# Shaping a minibinder against arginine--tRNA ligase

The target is arginine--tRNA ligase from a Gammaproteobacteria bacterium, possibly just one domain of it: MYEITSKAINYPLILQEYALERSPHSLVHFIKDFSATFHSFYEQSPVLSENKVTSNSRLLITSITKLILKNSFKILNVKPLEKM

The starting binder is a 93-residue minibinder: SSSLSKEEKVEKIEKLIEEKNPEFALLLLVLGFVADEDVSLKEKVKSYKEFKKIVEEAYKTGDFKKGSKKILEISAKHLSKEILELIIEILAQ

Structure prediction before any mutation:
Amino acid sequence: MYEITSKAINYPLILQEYALERSPHSLVHFIKDFSATFHSFYEQSPVLSENKVTSNSRLLITSITKLILKNSFKILNVKPLEKM
Amino acid sequence: SSSLSKEEKVEKIEKLIEEKNPEFALLLLVLGFVADEDVSLKEKVKSYKEFKKIVEEAYKTGDFKKGSKKILEISAKHLSKEILELIIEILAQ
Repeated sequence: MYEITSKAINYPLILQEYALERSPHSLVHFIKDFSATFHSFYEQSPVLSENKVTSNSRLLITSITKLILKNSFKILNVKPLEKM
Repeated sequence: SSSLSKEEKVEKIEKLIEEKNPEFALLLLVLGFVADEDVSLKEKVKSYKEFKKIVEEAYKTGDFKKGSKKILEISAKHLSKEILELIIEILAQ
């Protein structure tokens, strides 16, 4: 849980550096790295695998994470489906 | 749910921090804050150093209740009702 929390804290700085054109590759790296970290947390976290955790709870935390990814793609000016 | 004021939602999260998993609450508050479209990039960047300090102290001491309450105190006035409700719904599970 520490890893995903720590990476999420850094996100605003990565956005700022990208917007200032100081680190154009760091946002793309963050998207890939954060997505991988979320998938590991999602599959391995005891909090999400604990007895009464429902499909609704998993869907809700996924939706918060997807907002971060959606905002990142908006800043890149790239529609998620156009590059596929 | 949507009838509760923002202040009432914050009070509910404070109670859930005490009653549920406060380490998970810390994660959800950080995720919600950085994800929330109602929180400007300027405000997100402004909070970076303080959030980092609070999270590092929480993991160093094991006091996630204190850490989550500090993050909530800083973020509450900026968070949308929608993000506060998502945090409540996830924590209440």

The site is largely helical and nonpolar. Binder helix 2 lies across target residues including M1, T5, A8, F41, I61 and I68. Helix 3 runs along the target from Y2 to Q16, and helix 5 meets target L60, I61 and I64.

The structures and binding effects described here, however plausible, are computed predictions and have not been measured. Each variant changes the binder and is compared with the parent sequence, the best design up to that point.

## 1. F24->L

True or false: relative to the parent sequence, would F24->L favor binding?

Prediction: False; it would disfavor binding.

F24, in helix 2, rests against target M1, F41, V47 and I61. Leucine only grazes M1. It is still hydrophobic, but apparently lacks the reach and broad face of the ring.

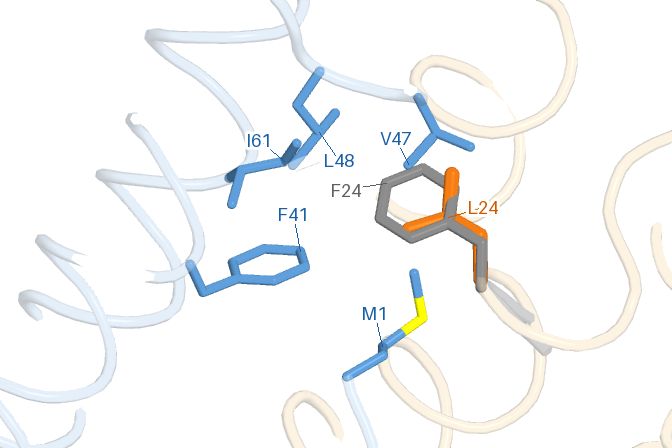
F24->L near target M1, F41, V47, L48 and I61, with the old side chain gray, the new one orange and target residues blue. Here and below, any dashes link polar atoms that lie close in one sampled model; only those that persist from model to model count as bonds in the text.

## 2. F24->V

Weaker or stronger: the binder with F24->V?

Prediction: Weaker.

Valine is shorter still and keeps only target M1. Binder L27 also loses target F41, and binder E89 loses target L60, suggesting that an underfilled patch loosens packing elsewhere.

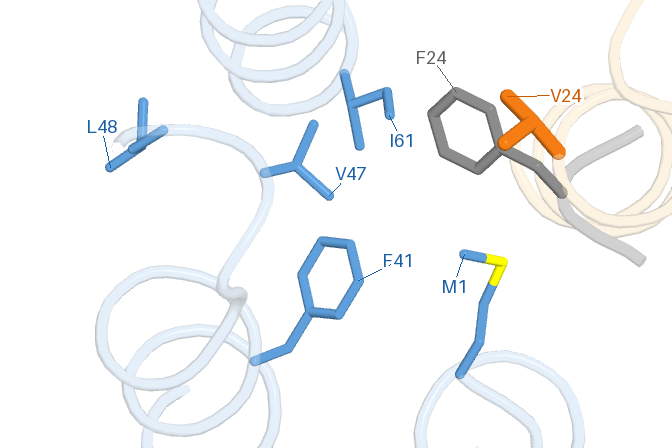
F24->V with target M1, F41, V47, L48 and I61.

## 3. F24->M

Is F24->M likely to strengthen binding?

Prediction: No, it probably weakens it.

Methionine is long and flexible, yet it too contacts only target M1. None of these aliphatic side chains reaches target F41, V47 or I61, so the ring's shape seems to matter. The parent sequence keeps F24.

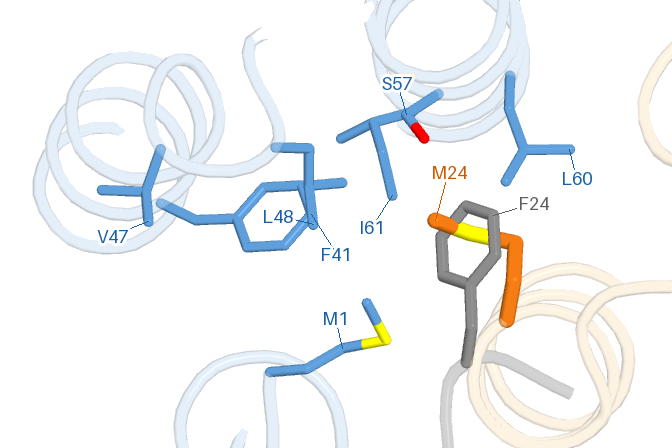
F24->M among target M1, F41, V47, L48, S57, L60 and I61.

## 4. K44->Y

Which better describes the K44->Y variant: a stronger binder than the parent sequence, or a weaker one?

Prediction: A much weaker one.

K44, in helix 3, leans on target P12, as lysine's long carbon chain allows. With tyrosine, the binder cannot be placed on the target with confidence, so there are no reliable contacts to explain the drop.

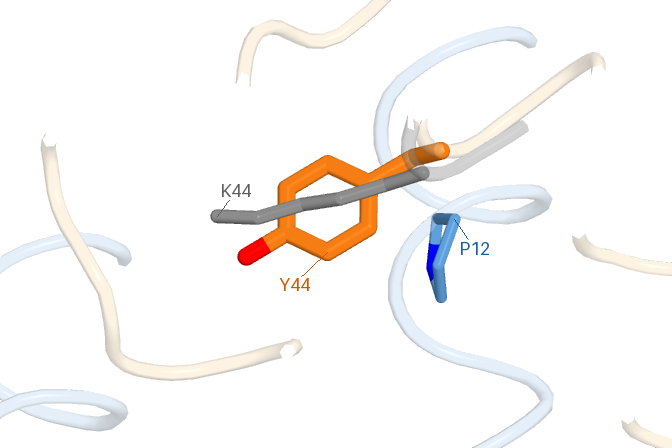
K44->Y beside target P12.

## 5. L27->F

If the parent sequence acquires L27->F, which way does binding move?

Prediction: Downward, most likely.

At this helix 2 position, leucine and phenylalanine both touch target M1, I4, T5 and F41. The differences lie elsewhere: binder L31 gains target I64, but binder L28, V34 and L86 lose target I61, I68 and L60, respectively. The bulkier ring may shift how the binder sits.

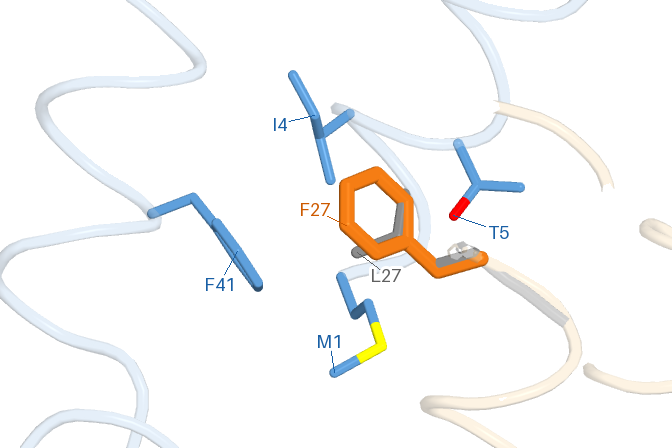
L27->F with target M1, I4, T5 and F41.

## 6. F51->L and I90->K

What is the binding consequence of F51->L with I90->K?

Prediction: Decline. The expected drop is large.

In helix 3, F51 packs against target I9, which leucine hardly reaches. In helix 5, I90 covers target L60 and I61; lysine keeps L60 and hydrogen-bonds to target S63 but gives up I61. Binder F24 also loses target F41 and V47. The new bond seems poor compensation for lost nonpolar packing, though neither change can be blamed alone.

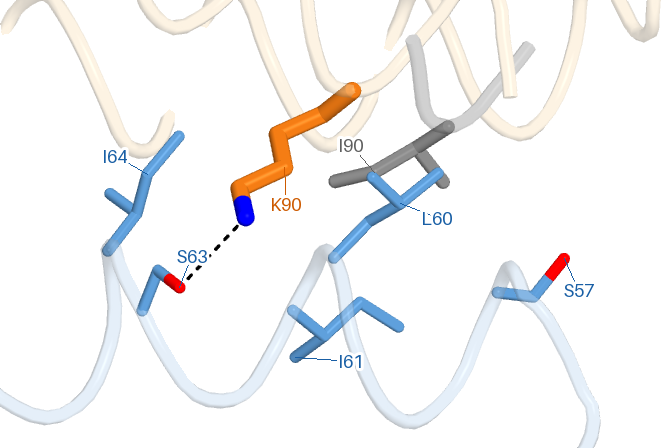
I90->K near target S57, L60, I61, S63 and I64.

## 7. A35->Q

True or false: would A35->Q favor binding over the parent sequence?

Prediction: False; it would strongly disfavor binding.

A35, in helix 2, sits against target I68. Glutamine touches target L67 as well, but brings a polar amide to a greasy surface. Binder L31 gains packing while F24, V34 and L86 lose some, as though the longer side chain displaces the binder.

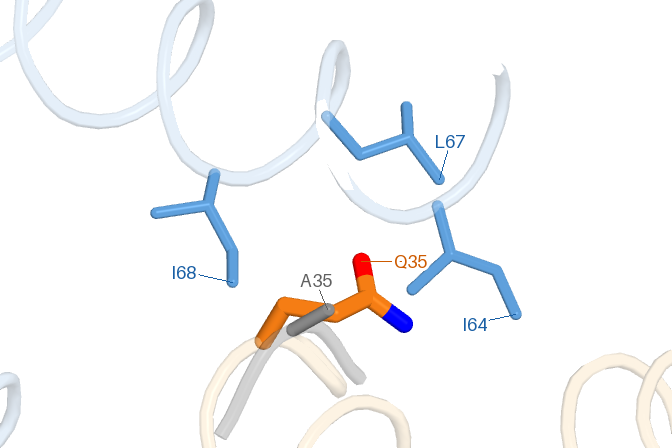
A35->Q beside target I64, L67 and I68.

## 8. V34->S and E56->M

Weaker or stronger: the binder with V34->S and E56->M?

Prediction: Much weaker.

V34, in helix 2, nestles among target A8, Y11, P12 and I68. Serine trades that packing for a hydrogen bond to the backbone of A8. In helix 3, E56 only brushes target Y2, and methionine finds no lasting partner. Losing valine's nonpolar fit is the likelier cause, but the pair is not separated.

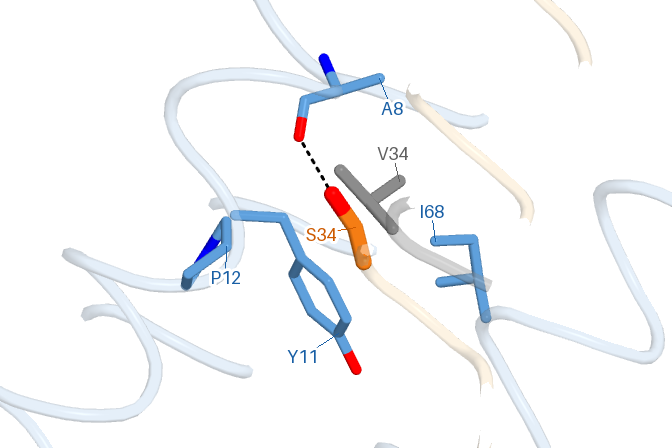
V34->S among target A8, Y11, P12 and I68.

## 9. L41->I and F51->W

Are L41->I and F51->W together likely to strengthen binding?

Prediction: No, they are probably neutral.

Both lie in helix 3. L41 contacts target P12 and L15, while isoleucine keeps only L15. Tryptophan, despite its size, scarcely touches target I9, the partner of F51. Binder Y48 and K52 pick up P12 and I9, respectively, perhaps offsetting the losses. Neither change is kept.

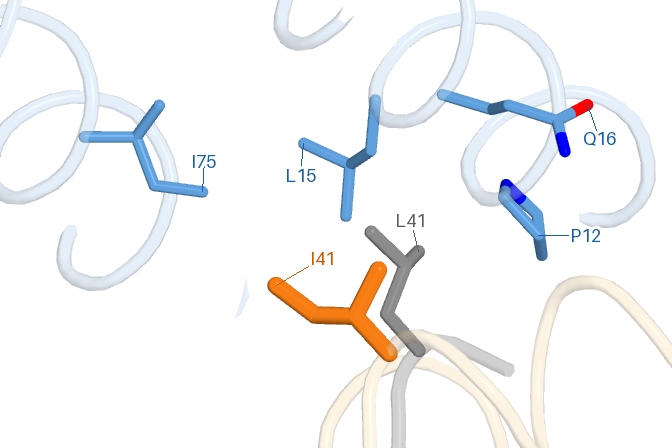
L41->I with target P12, L15, Q16 and I75.

## 10. E23->W and L27->F

Which better describes the variant with E23->W and L27->F: a stronger binder than the parent sequence, or a weaker one?

Prediction: A far weaker one.

In helix 2, tryptophan touches target M1, just as E23 does. F27 keeps target M1, I4 and T5 but misses F41, and binder F24 loses target F41 and V47. The added rings may crowd this end of the helix. L27->F is unfavorable alone, and tryptophan appears to add to the cost.

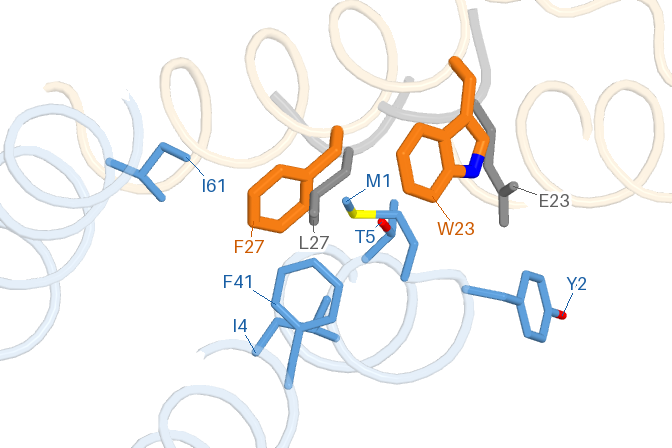
L27->F and E23->W near target M1, Y2, I4, T5, F41 and I61.

## 11. L86->Y

Suppose the parent sequence acquires L86->Y: which way does binding move?

Prediction: Upward, most likely.

Like leucine, tyrosine at this helix 5 position lies on target L60 and I64, but it offers them a broader face. Binder L31 now engages target F34, I64 and I68, although binder Q93 loses its hydrogen bond to target S57. Better seating on the nonpolar surface is a plausible explanation. This variant becomes the parent sequence.

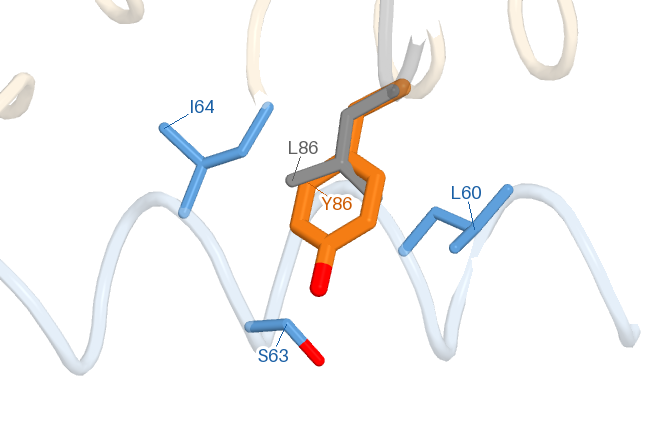
L86->Y beside target L60, S63 and I64.

## 12. I83->W

What verdict describes the binding consequence of I83->W?

Prediction: Decline. It is expected to be steep.

I83, also in helix 5, only skims target I64 and L67. Tryptophan makes fuller contact with I64, but binder L31 loses target F34 and I68, and binder V34 loses target Y11. The large ring may prop helix 2 away from its partners.

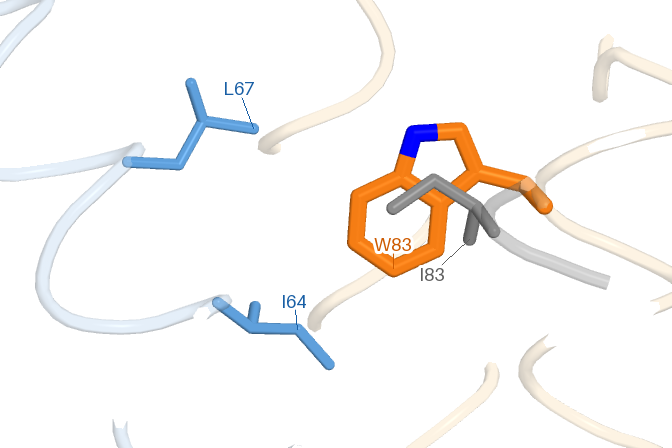
I83->W next to target I64 and L67.

## 13. Y59->E and Q93->N

True or false: relative to the parent sequence, would Y59->E with Q93->N favor binding?

Prediction: True.

Y59, in helix 3, rests on target Y2 and hydrogen-bonds to its backbone; glutamate contacts target M1 instead. At the binder's tail, the shorter asparagine touches target T54 where Q93 touches target S57.

The target's first residues appear to rearrange. Binder F24 and L27 exchange M1 for Y2, and binder E23 gains contact with Y2 and a hydrogen bond to the backbone of M1. Removing the tyrosine may make room for this, though credit cannot be divided between the changes. Both enter the parent sequence.

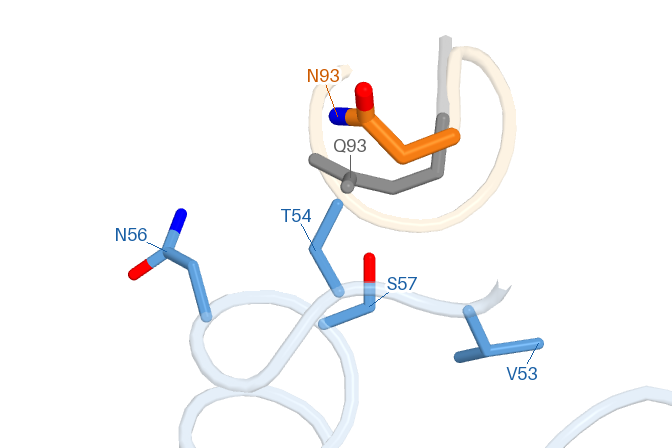
Q93->N near target V53, T54, N56 and S57.

## 14. E59->R

Weaker or stronger: the binder with E59->R?

Prediction: Considerably weaker.

E59 contacts target M1, whereas arginine goes to target Y2, as tyrosine does. Binder F24 and L27 return to M1, and binder E23 loses its hydrogen bond to the M1 backbone. A large side chain here seems to compete with helix 2 for Y2, and the reversed charge may also matter.

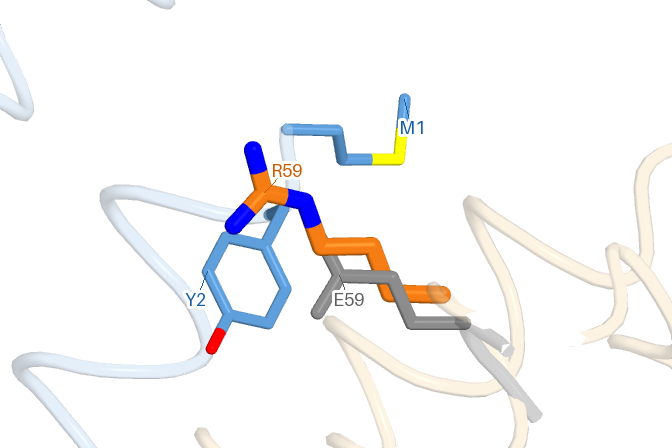
E59->R with target M1 and Y2.

## 15. E23->R and L27->I

Is combining E23->R with L27->I likely to strengthen binding?

Prediction: No, it probably weakens it greatly.

E23 now hydrogen-bonds to the backbone of target M1 and Y2. Arginine, a donor where glutamate is an acceptor, only lies against Y2. Isoleucine keeps L27's contacts with target Y2, T5 and F41 but misses I4, and binder F24 loses Y2 and F41. Either change, or both, could be responsible.

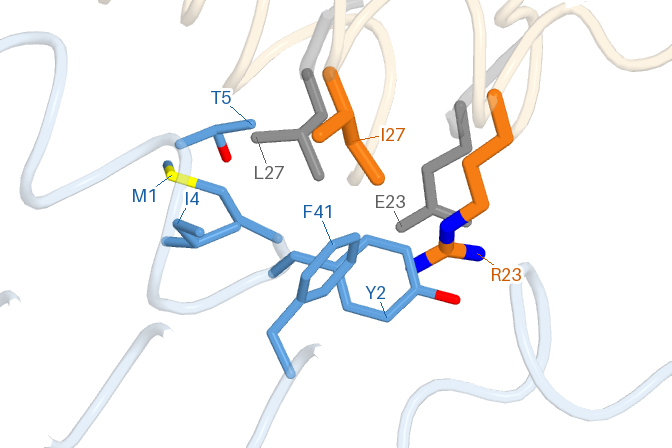
L27->I and E23->R among target M1, Y2, I4, T5 and F41.

## 16. K44->A

Which better describes the K44->A variant: a stronger binder than the parent sequence, or a weaker one?

Prediction: A much weaker one.

Alanine still touches target P12, while binder L31 loses target I68 and binder N93 loses target T54. These shifts hardly explain so large a drop. Since tyrosine also fares badly, lysine's charge or flexible length may contribute something the contacts do not show.

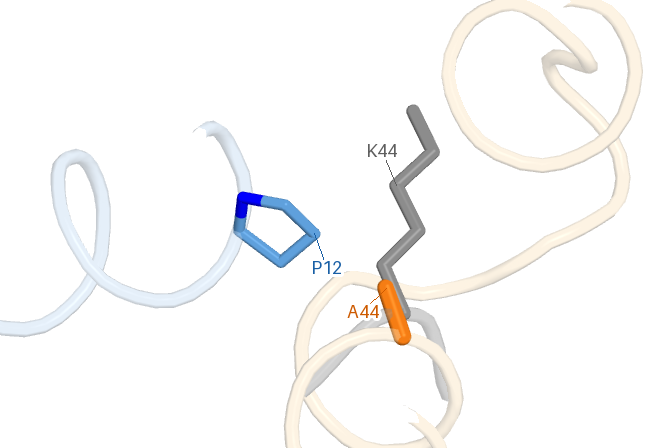
K44->A beside target P12.

## 17. V34->I

If the parent sequence takes on V34->I, where does binding go?

Prediction: Sharply downward, most likely.

V34 fits among target A8, Y11, P12 and I68. Isoleucine adds just one carbon, yet the modelled binder has no dependable position on the target, leaving the cause uncertain. Together with the serine variant, this suggests a snug nonpolar pocket sized for valine.

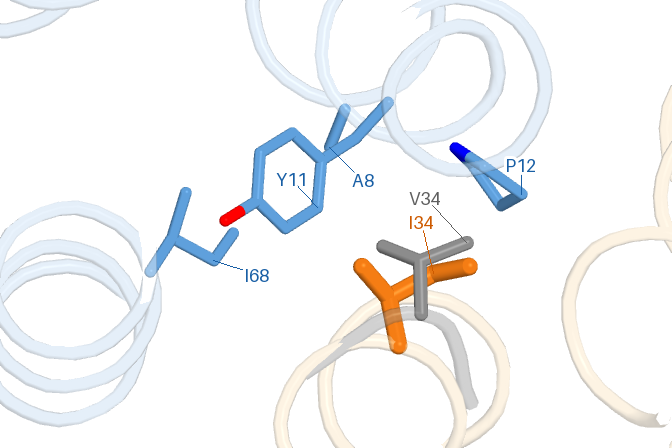
V34->I with target A8, Y11, P12 and I68.

## 18. F64->L

What is the binding consequence of F64->L?

Prediction: None.

Binder F64, in helix 4, touches target M1, while leucine holds no consistent contact. Binder A35 and Y48 gain target L67 and N10, respectively, and binder V55 loses target T5. The ring's contact appears dispensable, but with nothing gained overall, the parent sequence stays.

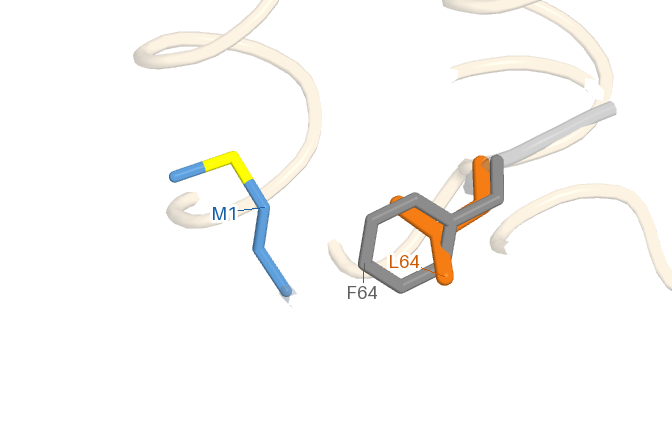
F64->L near target M1.

## What this target wants

The best design is the variant from trial 13, carrying L86->Y, Y59->E and Q93->N. Its interface is modelled with confidence, and it is predicted to bind far better than the starting binder.

Its sequence is: SSSLSKEEKVEKIEKLIEEKNPEFALLLLVLGFVADEDVSLKEKVKSYKEFKKIVEEAEKTGDFKKGSKKILEISAKHLSKEILEYIIEILAN

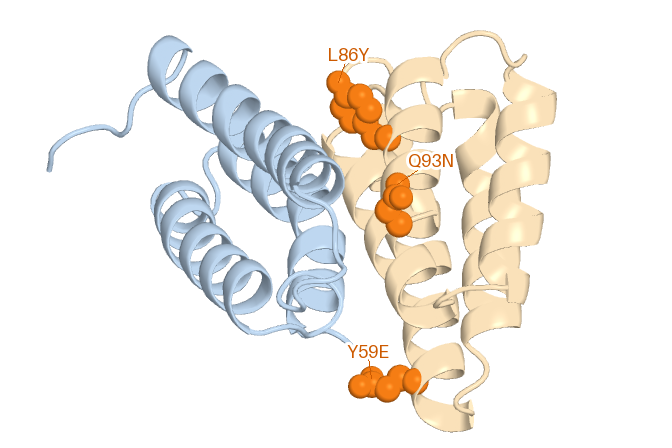
The final complex, with the target pale blue, the binder pale orange and the side chains that differ from the start as orange spheres.

The predictions favor a closely fitted nonpolar helix 2: an aromatic F24 over target F41, V47 and I61, leucine at 27 against target I4 and T5, valine at 34 between target A8 and I68, and a small A35 beside it. Binder L31, never varied, adds packing on target I61, I64 and I68. In helix 5, they favor the broad ring of Y86 on target L60 and I64, probably with a nonpolar residue at 90.

Around target M1 and Y2, the preferred arrangement has binder E23 accepting backbone hydrogen bonds and glutamate at 59, a change whose gain is shared with N93. Helix 3 covers target I9 and P12 and does best with lysine at 44, while binder positions 41, 51 and 64 show some tolerance.

The predictions argue against aliphatic replacements at binder position 24, extra bulk at 27, 34, 35 or 83, arginine at 59, and exchanging nonpolar packing for an isolated hydrogen bond. A new contact seems worthwhile only when helix 2 stays well seated.